Designing a nanobody against a CooT family nickel-binding protein

The target is a CooT family nickel-binding protein from Desulfurococcaceae, possibly a single domain of it.

Target sequence: MCVVRVAVRGRDNYWRYTLYLWLLEVKSVLEHELGEPLEIAVLDGDSEYPELIVEGKVVGEGIPGEEGYLIEILKKALLRIRSSEKAE

The site includes a helical face bearing the target's Tyr14, Trp15, Tyr17, Thr18, Leu21, Trp22 and Glu25. Beside it lie a loop from Ile63 to Tyr69 and further helical residues, including Glu33, Ile71 and Glu72. The binder is a 121-residue nanobody, numbered sequentially along its chain, with binding loops CDR1, CDR2 and CDR3.

Starting design: QVQLVESGGGLVQAGDSLRLSCAASGLTERVLNQGWFRQAPGREREFVASIFLIPGKTYGTDSVKGRFAISRDNAKNTMYLQMNSLKPEDTAVYYCAALQILRGASSYWYWGQGTQVTVSS

Structure prediction before any mutation:
């Protein structure tokens, strides 16, 4: 069983909570599209704007822009990470 | 379709209080939060305070904690910012904002037109 691990890391503030709730809103859709379960975690950190972490790698900072698609950001990041892990 | 209308701004003296109002219409079930941002001349728009409709959690930026209080009247679909002990550095245009999630998991920020708050020393 493969679990896709996603986290938001930052100070406990408006920005981190917003990104966390947005992740929860997209969770089931992304799980369906990937065919894999997601595990979402909130991590404490010092940054004012949260870091979006996929499989242990920081893939973004802050909240996506007004027209941003969080699902597409996560899918592209996961694909890039998995492609680099297979480079051998 | 979403409209946010601010009111309650004005010119006051340091130490005074003001209450800002934000009347909303057209919001859907996918609202993550509503809040207040402000922009002083020559500066970037900055976060002031927010309320998350479920479970009613609130946040405020450090410079306003203990002085500003955010609240919401769900029956009137109106959000309030009570601003006490105002300081000249609070001078700015205050914007009401809402973050809404639409079908397909896209997000949209909605902004009001802004209301001026000027605090003289």
């Amino acid at each position: 069983m493969c679990v896709v691990r996603v986290a938001v890391r930052g100070r406990d503030n408006y920005w981190r909570y917003t990104l966390y709730l947005w992740l929860l809103e997209v969770k089931s859709v992304l799980e369906h599209e990937l065919g894999e379960p997601l595990e979402i975690a909130v991590l404490d950190g010092d940054s004012e704007y949260p870091e979006l972490i996929v499989e242990g790698k920081v893939v973004g900072e802050g909240i996506p822009g007004e027209e941003g698609y969080l699902i597409e950001i996560l899918k592209k990041a996961l694909l890039r990470i998995r492609s680099s892990e297979k480079a051998e | 379709q979403v409209q946010l209308v601010e009111s309650g701004g004005g010119l006051v003296q340091a130490g005074d209080s003001l209450r800002l109002s934000c009347a909303a219409s057209g919001l859907t079930e996918r609202v993550l939060n509503q809040g207040w941002f402000r922009q002083a001349p020559g500066r970037e728009r900055e976060f002031v305070a927010s309320i998350f409709l479920i479970p009613g959690k609130t946040y405020g930026t450090d410079s306003v904690k203990g002085r500003f209080a955010i609240s919401r009247d769900n029956a009137k679909n109106t959000m309030y910012l009570q601003m006490n002990s105002l300081k000249p550095e609070d001078t700015a245009v205050y914007y009401c904002a809402a973050l809404q999630i639409l079908r397909g998991a896209s997000s949209y920020w909605y902004w009001g037109q802004g209301t001026q708050v000027t605090v003289s020393s």

All structures and effects here come from computation, and none from experiment. Each mutant is made from the running best and compared with it, beginning with the starting design.

Is the mutant with F52K in CDR2 and S106G in CDR3 a stronger binder, a weaker binder or unchanged?

Prediction: A weaker binder. No reliable binding position emerges. Before the change, the binder's Phe52 lies against the target's Tyr14, Tyr17, Thr18 and Leu21, and Ser106 touches target Tyr69. Lysine may suit that largely nonpolar patch poorly, and glycine may loosen CDR3, but their effects cannot be separated.

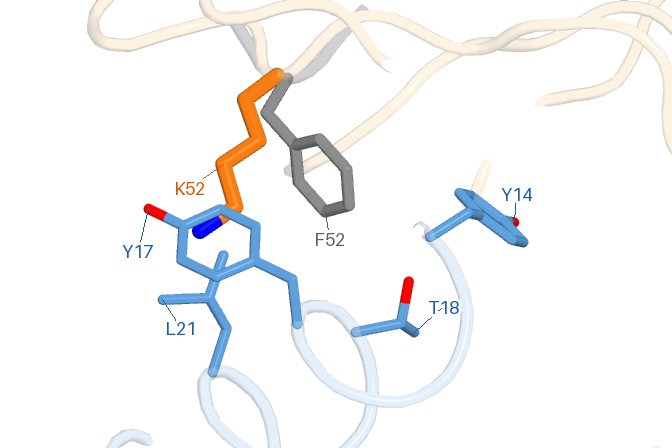
F52K overlaid on the earlier design's pose, with the old side chain gray, the new one orange, and target Tyr14, Tyr17, Thr18 and Leu21 blue. Each close-up shows one of several predicted models, with close polar atoms joined by dashes; the text counts only contacts that most of the models share.

Does the Y108M mutant hold onto the target as well as before?

Prediction: Yes, and even better. In CDR3, Tyr108 only grazes the target's Glu66 and Glu67, whereas methionine settles against Glu67. Its flexible chain may fit this loop more easily than a ring, although the binder's Ser106 leaves target Tyr69 and its Trp111 loses a hydrogen bond to Glu66. Y108M joins the running best.

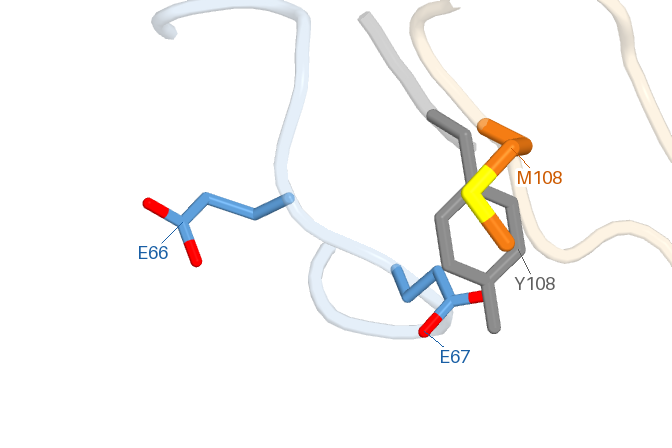
Y108M beside target Glu66 and Glu67.

What does G104R do to binding?

Prediction: Nothing notable; binding holds steady. Gly104 in CDR3 just brushes the target's Ile71, while arginine forms a salt bridge with target Glu33. An exposed charge pair may barely repay the cost of displacing water and ordering a long side chain. The running best stays.

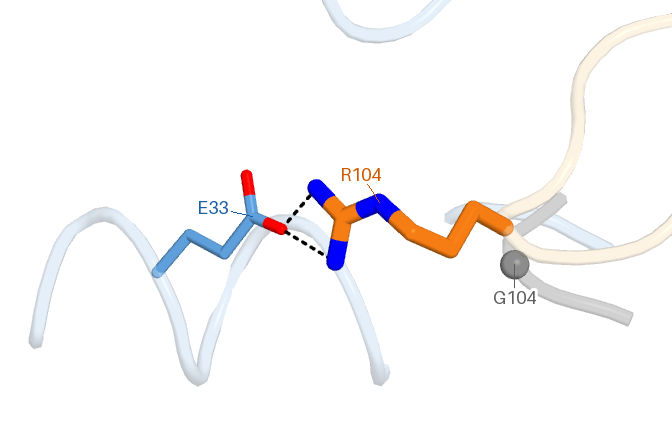
G104R with target Glu33.

Does I101K improve complementarity with the target?

Prediction: No, binding worsens greatly. Ile101 in CDR3 rests on the target's Trp22 and Glu25, but the lysine mutant cannot be placed with confidence. Despite the nearby acid, the position probably needs nonpolar bulk against the tryptophan. Isoleucine stays.

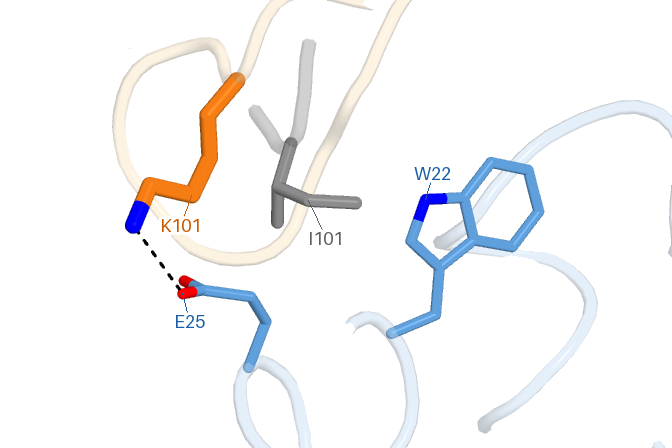
I101K with target Trp22 and Glu25.

Would the mutant with I101L and S107W, both in CDR3, be preferred over the running best?

Prediction: No, the running best binds better. Leu101 keeps isoleucine's contact with target Glu25 but loses Trp22. Trp107 retains serine's contact with Trp22, adds target Ile63 and Pro64, and hydrogen-bonds to the backbone of Pro64 and Gly65. In the binder's framework, Asp62 gains a salt bridge to target Arg11 while Phe37 leaves Tyr14. The lost packing may outweigh the gains, though neither substitution can be singled out.

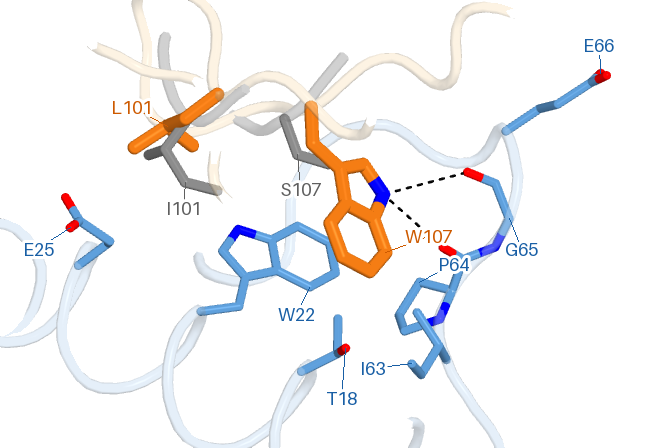
S107W and I101L with target Trp22, Glu25 and the stretch from Ile63 to Glu66.

Where does the mutant with P55Q in CDR2 and L99W in CDR3 belong: stronger binder, weaker binder or no change?

Prediction: A much weaker binder. Its placement on the target is uncertain. In the running best, Pro55 sits against target Tyr17 and Leu99 scarcely reaches Thr18. Losing proline's rigidity could unsettle CDR2, or tryptophan could crowd the interface. Neither substitution is kept.

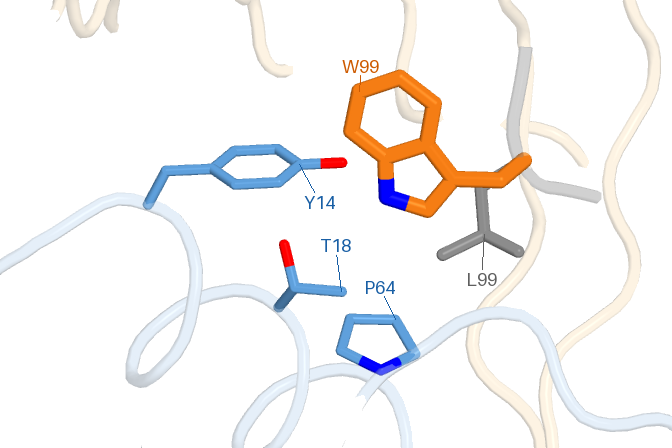
L99W overlaid on the earlier design's pose, near target Tyr14, Thr18 and Pro64.

Does the S107L mutant grip the target as well as the running best does?

Prediction: Yes, and far better. Serine and leucine at this CDR3 position both touch the target's Trp22, but leucine offers more nonpolar surface, which plausibly explains the gain. The backbone of binder Ala105 also acquires a hydrogen bond to Trp22, and binder Asp62 pairs with target Arg11. S107L is carried forward alongside Y108M.

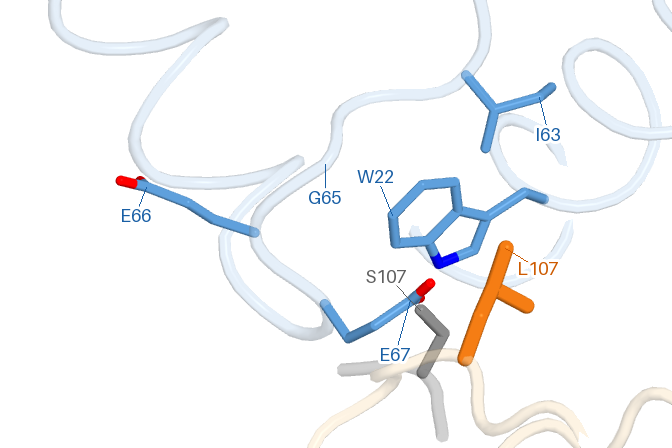
S107L with target Trp22, Ile63, Gly65, Glu66 and Glu67.

What do F52Q and A105Y together do to binding?

Prediction: They weaken it. In CDR2, Gln52 touches only target Tyr17, giving up phenylalanine's contacts with Tyr14, Thr18 and Leu21. In CDR3, Tyr105 preserves the backbone hydrogen bond to target Trp22 and adds packing against Glu25, Val26, Val29 and Ile71. The loss at 52 may be the larger effect, but tyrosine's own worth remains unknown.

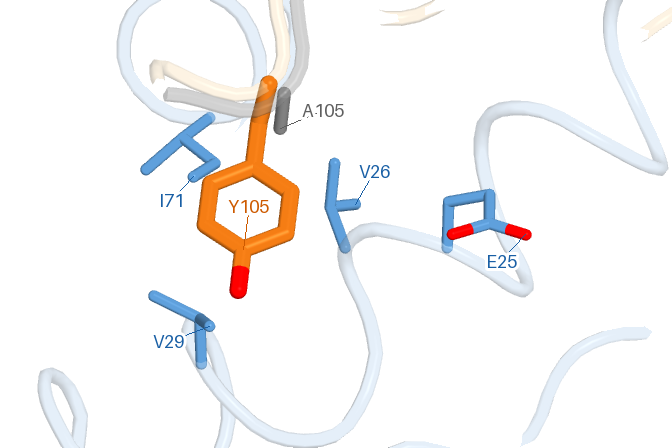
A105Y with target Glu25, Val26, Val29 and Ile71.

Does W109Y make for a better fit with the target?

Prediction: No, binding is about the same. Trp109 in CDR3 leans on the target's Tyr14, and tyrosine hydrogen-bonds to it instead. The polar contact seems to offset the smaller ring, so the running best keeps tryptophan.

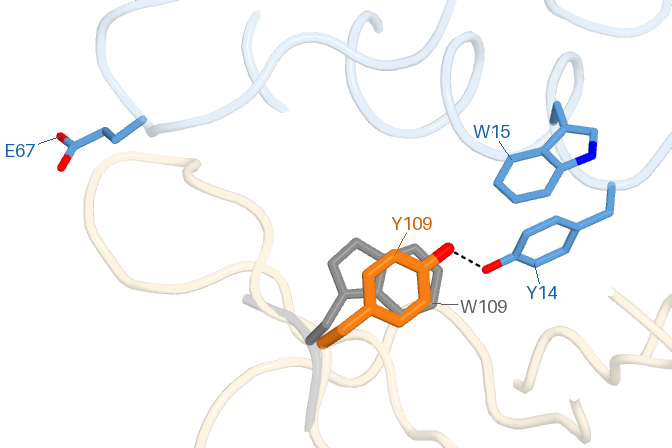
W109Y with target Tyr14, Trp15 and Glu67.

Would the mutant with L32H in CDR1 and F52S in CDR2 be chosen over the running best?

Prediction: No, the running best binds far better. The mutant finds no dependable binding position. The binder's Leu32 and Phe52 both cover target Leu21, and Phe52 also meets Tyr14, Tyr17 and Thr18. Making both more polar probably strips this patch of its nonpolar partners.

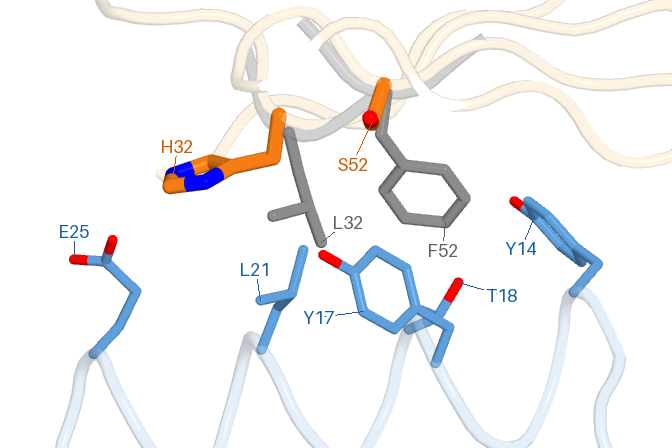
F52S and L32H overlaid on the earlier design's pose, with target Tyr14, Tyr17, Thr18, Leu21 and Glu25.

Does Q34M give a stronger binder, a weaker binder or no change?

Prediction: No real change. Neither glutamine nor methionine at this CDR1 position makes lasting contact with the target, which likely explains the indifference. Glutamine stays.

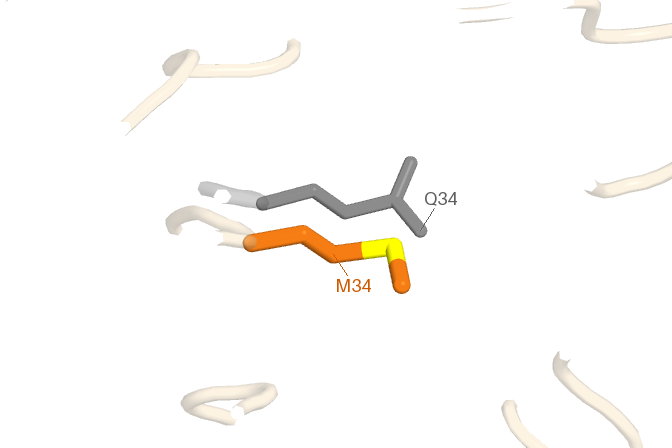
Q34M, with no target residue near enough to be drawn.

Does the mutant with F52I and A105V hold on as well as the running best?

Prediction: No, it holds on far less well. No trustworthy arrangement of the complex emerges. Isoleucine is nonpolar but may lack the reach of Phe52's flat ring across the target helix. Branched valine could also disturb CDR3 where the Ala105 backbone bonds to target Trp22. Either or both could be responsible.

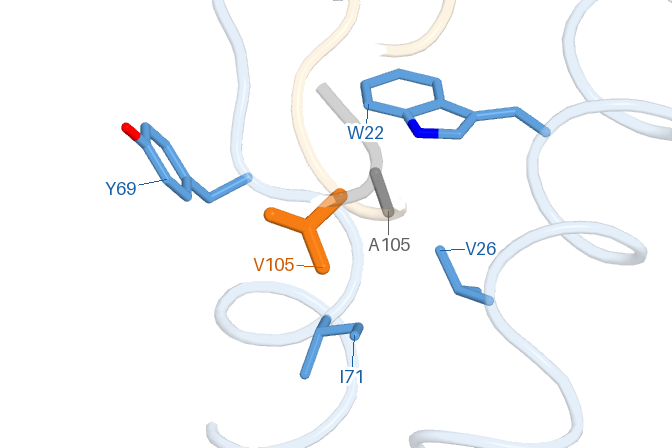
A105V with target Trp22, Val26, Tyr69 and Ile71.

How does N33Q affect binding?

Prediction: It weakens binding greatly. Asn33 in CDR1 both hydrogen-bonds to and lies against the target's Tyr14, whereas glutamine only skims Tyr14, Thr18 and Trp22. Binder Leu32 gains contact with target Glu25, but Phe37 loses Trp15, Trp109 loses Tyr14, and Ala105 loses its bond to Trp22. One extra methylene apparently misplaces the amide and shifts the surrounding interface.

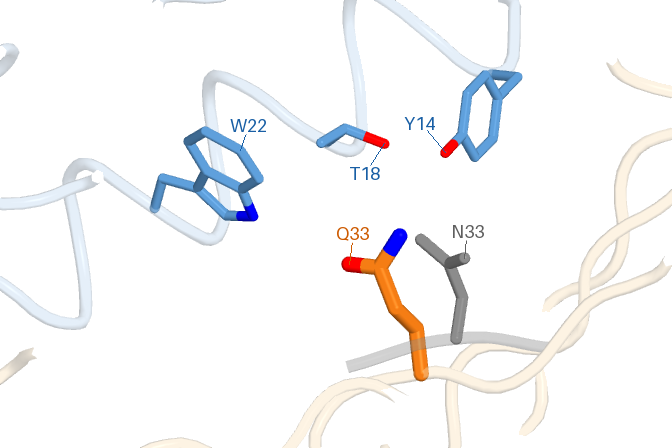
N33Q with target Tyr14, Thr18 and Trp22.

Does L32A improve complementarity at the interface?

Prediction: No, binding worsens sharply. Leu32 in CDR1 nestles against the target's Leu21, which alanine hardly reaches. With no other substitution present, this suggests that the leucine pair is an important hydrophobic contact.

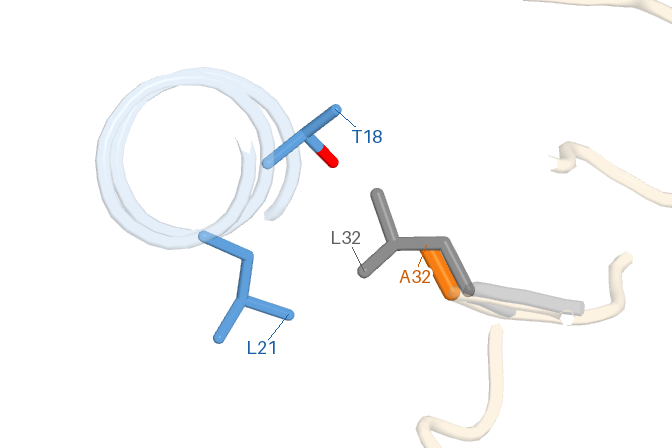
L32A with target Thr18 and Leu21.

Would the mutant with F52T and Y59T, both in CDR2, be favored over the running best?

Prediction: No, the running best binds much better. The mutant cannot be positioned reliably. The binder's Tyr59 hydrogen-bonds to target Asp12 and touches Asn13, and it shares Tyr14 and Tyr17 with Phe52. Two small threonines probably cannot cover the surface that those rings do.

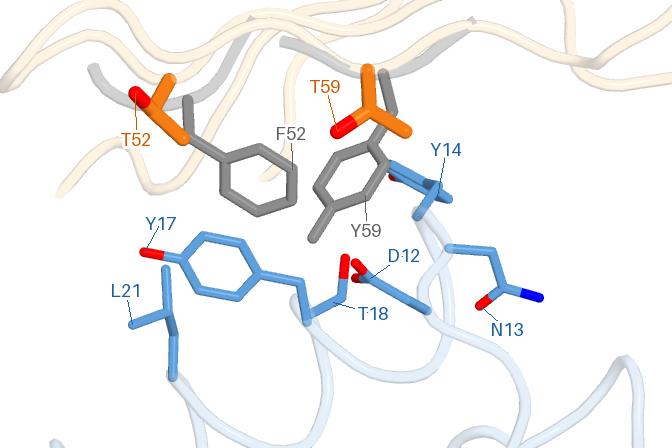
F52T and Y59T overlaid on the earlier design's pose, with target Asp12, Asn13, Tyr14, Tyr17, Thr18 and Leu21.

Is the mutant with G104R and S106R, both in CDR3, a stronger binder, a weaker binder or unchanged?

Prediction: A stronger binder. Where Gly104 has no consistent contact, arginine forms salt bridges with target Glu33 and Glu72 and rests on Ile71, though it nears the positive Lys75. Ser106 touches target Glu67, while Arg106 makes a salt bridge to it and lies against Tyr69. Binder Ala105 gains contact with target Glu25, Leu107 and Trp109 gain hydrogen bonds to the backbone of Gly68 and Pro64 respectively, and Tyr59 loses its bond to Asp12.

Positive charge plausibly suits this acidic region. G104R alone makes little difference in an earlier design and S106R is never tried alone, so the credit belongs to the pair. Both are kept.

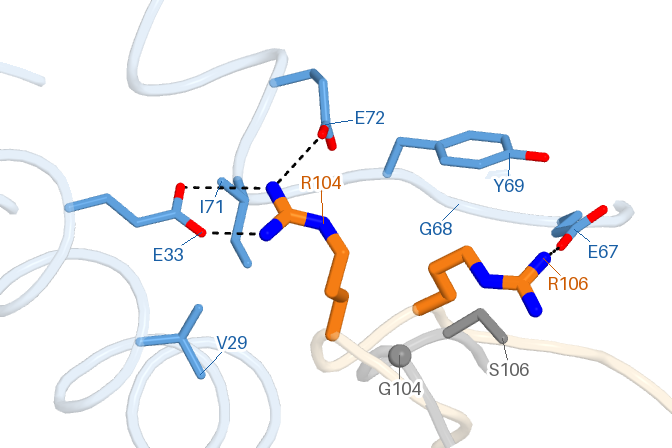
S106R and G104R with target Glu33, Glu67, Tyr69, Ile71 and Glu72.

The overall best carries G104R, S106R, S107L and Y108M. It is predicted to bind far better than the starting design, and its interface is modelled with confidence.

Final design: QVQLVESGGGLVQAGDSLRLSCAASGLTERVLNQGWFRQAPGREREFVASIFLIPGKTYGTDSVKGRFAISRDNAKNTMYLQMNSLKPEDTAVYYCAALQILRRARLMWYWGQGTQVTVSS

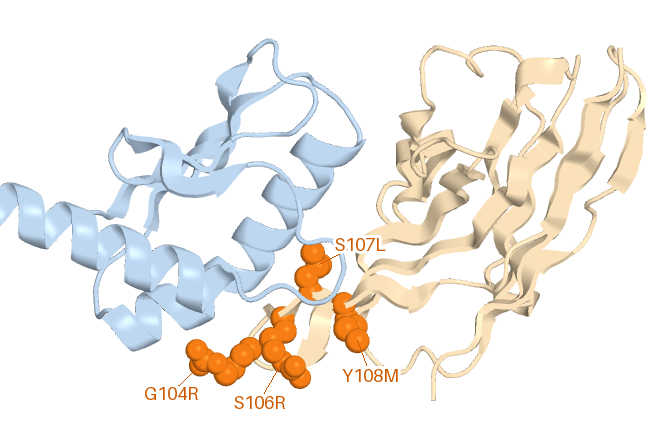
The final complex, with the target pale blue, the binder pale orange and the side chains that differ from the start as orange spheres.

For the target's helical face, the predictions favor close, largely nonpolar cover: binder Leu32 against Leu21, the short amide of Asn33 bonded to Tyr14, and Ile101 and Leu107 against Trp22. They also favor keeping the rings of Phe52 and Tyr59 over target Tyr14 and Tyr17. Every mutant that replaces Phe52 fares worse, although each carries a second substitution. Along the target's acidic edge, they favor arginines together at binder positions 104 and 106, with methionine at 108. Position 109 accepts tryptophan or tyrosine, and 34 accepts glutamine or methionine.

The predictions argue against shrinking Leu32, lengthening Asn33 or putting lysine at 101. They also caution against counting on a new salt bridge or extra contacts alone, especially when existing packing on the target's helix is given up.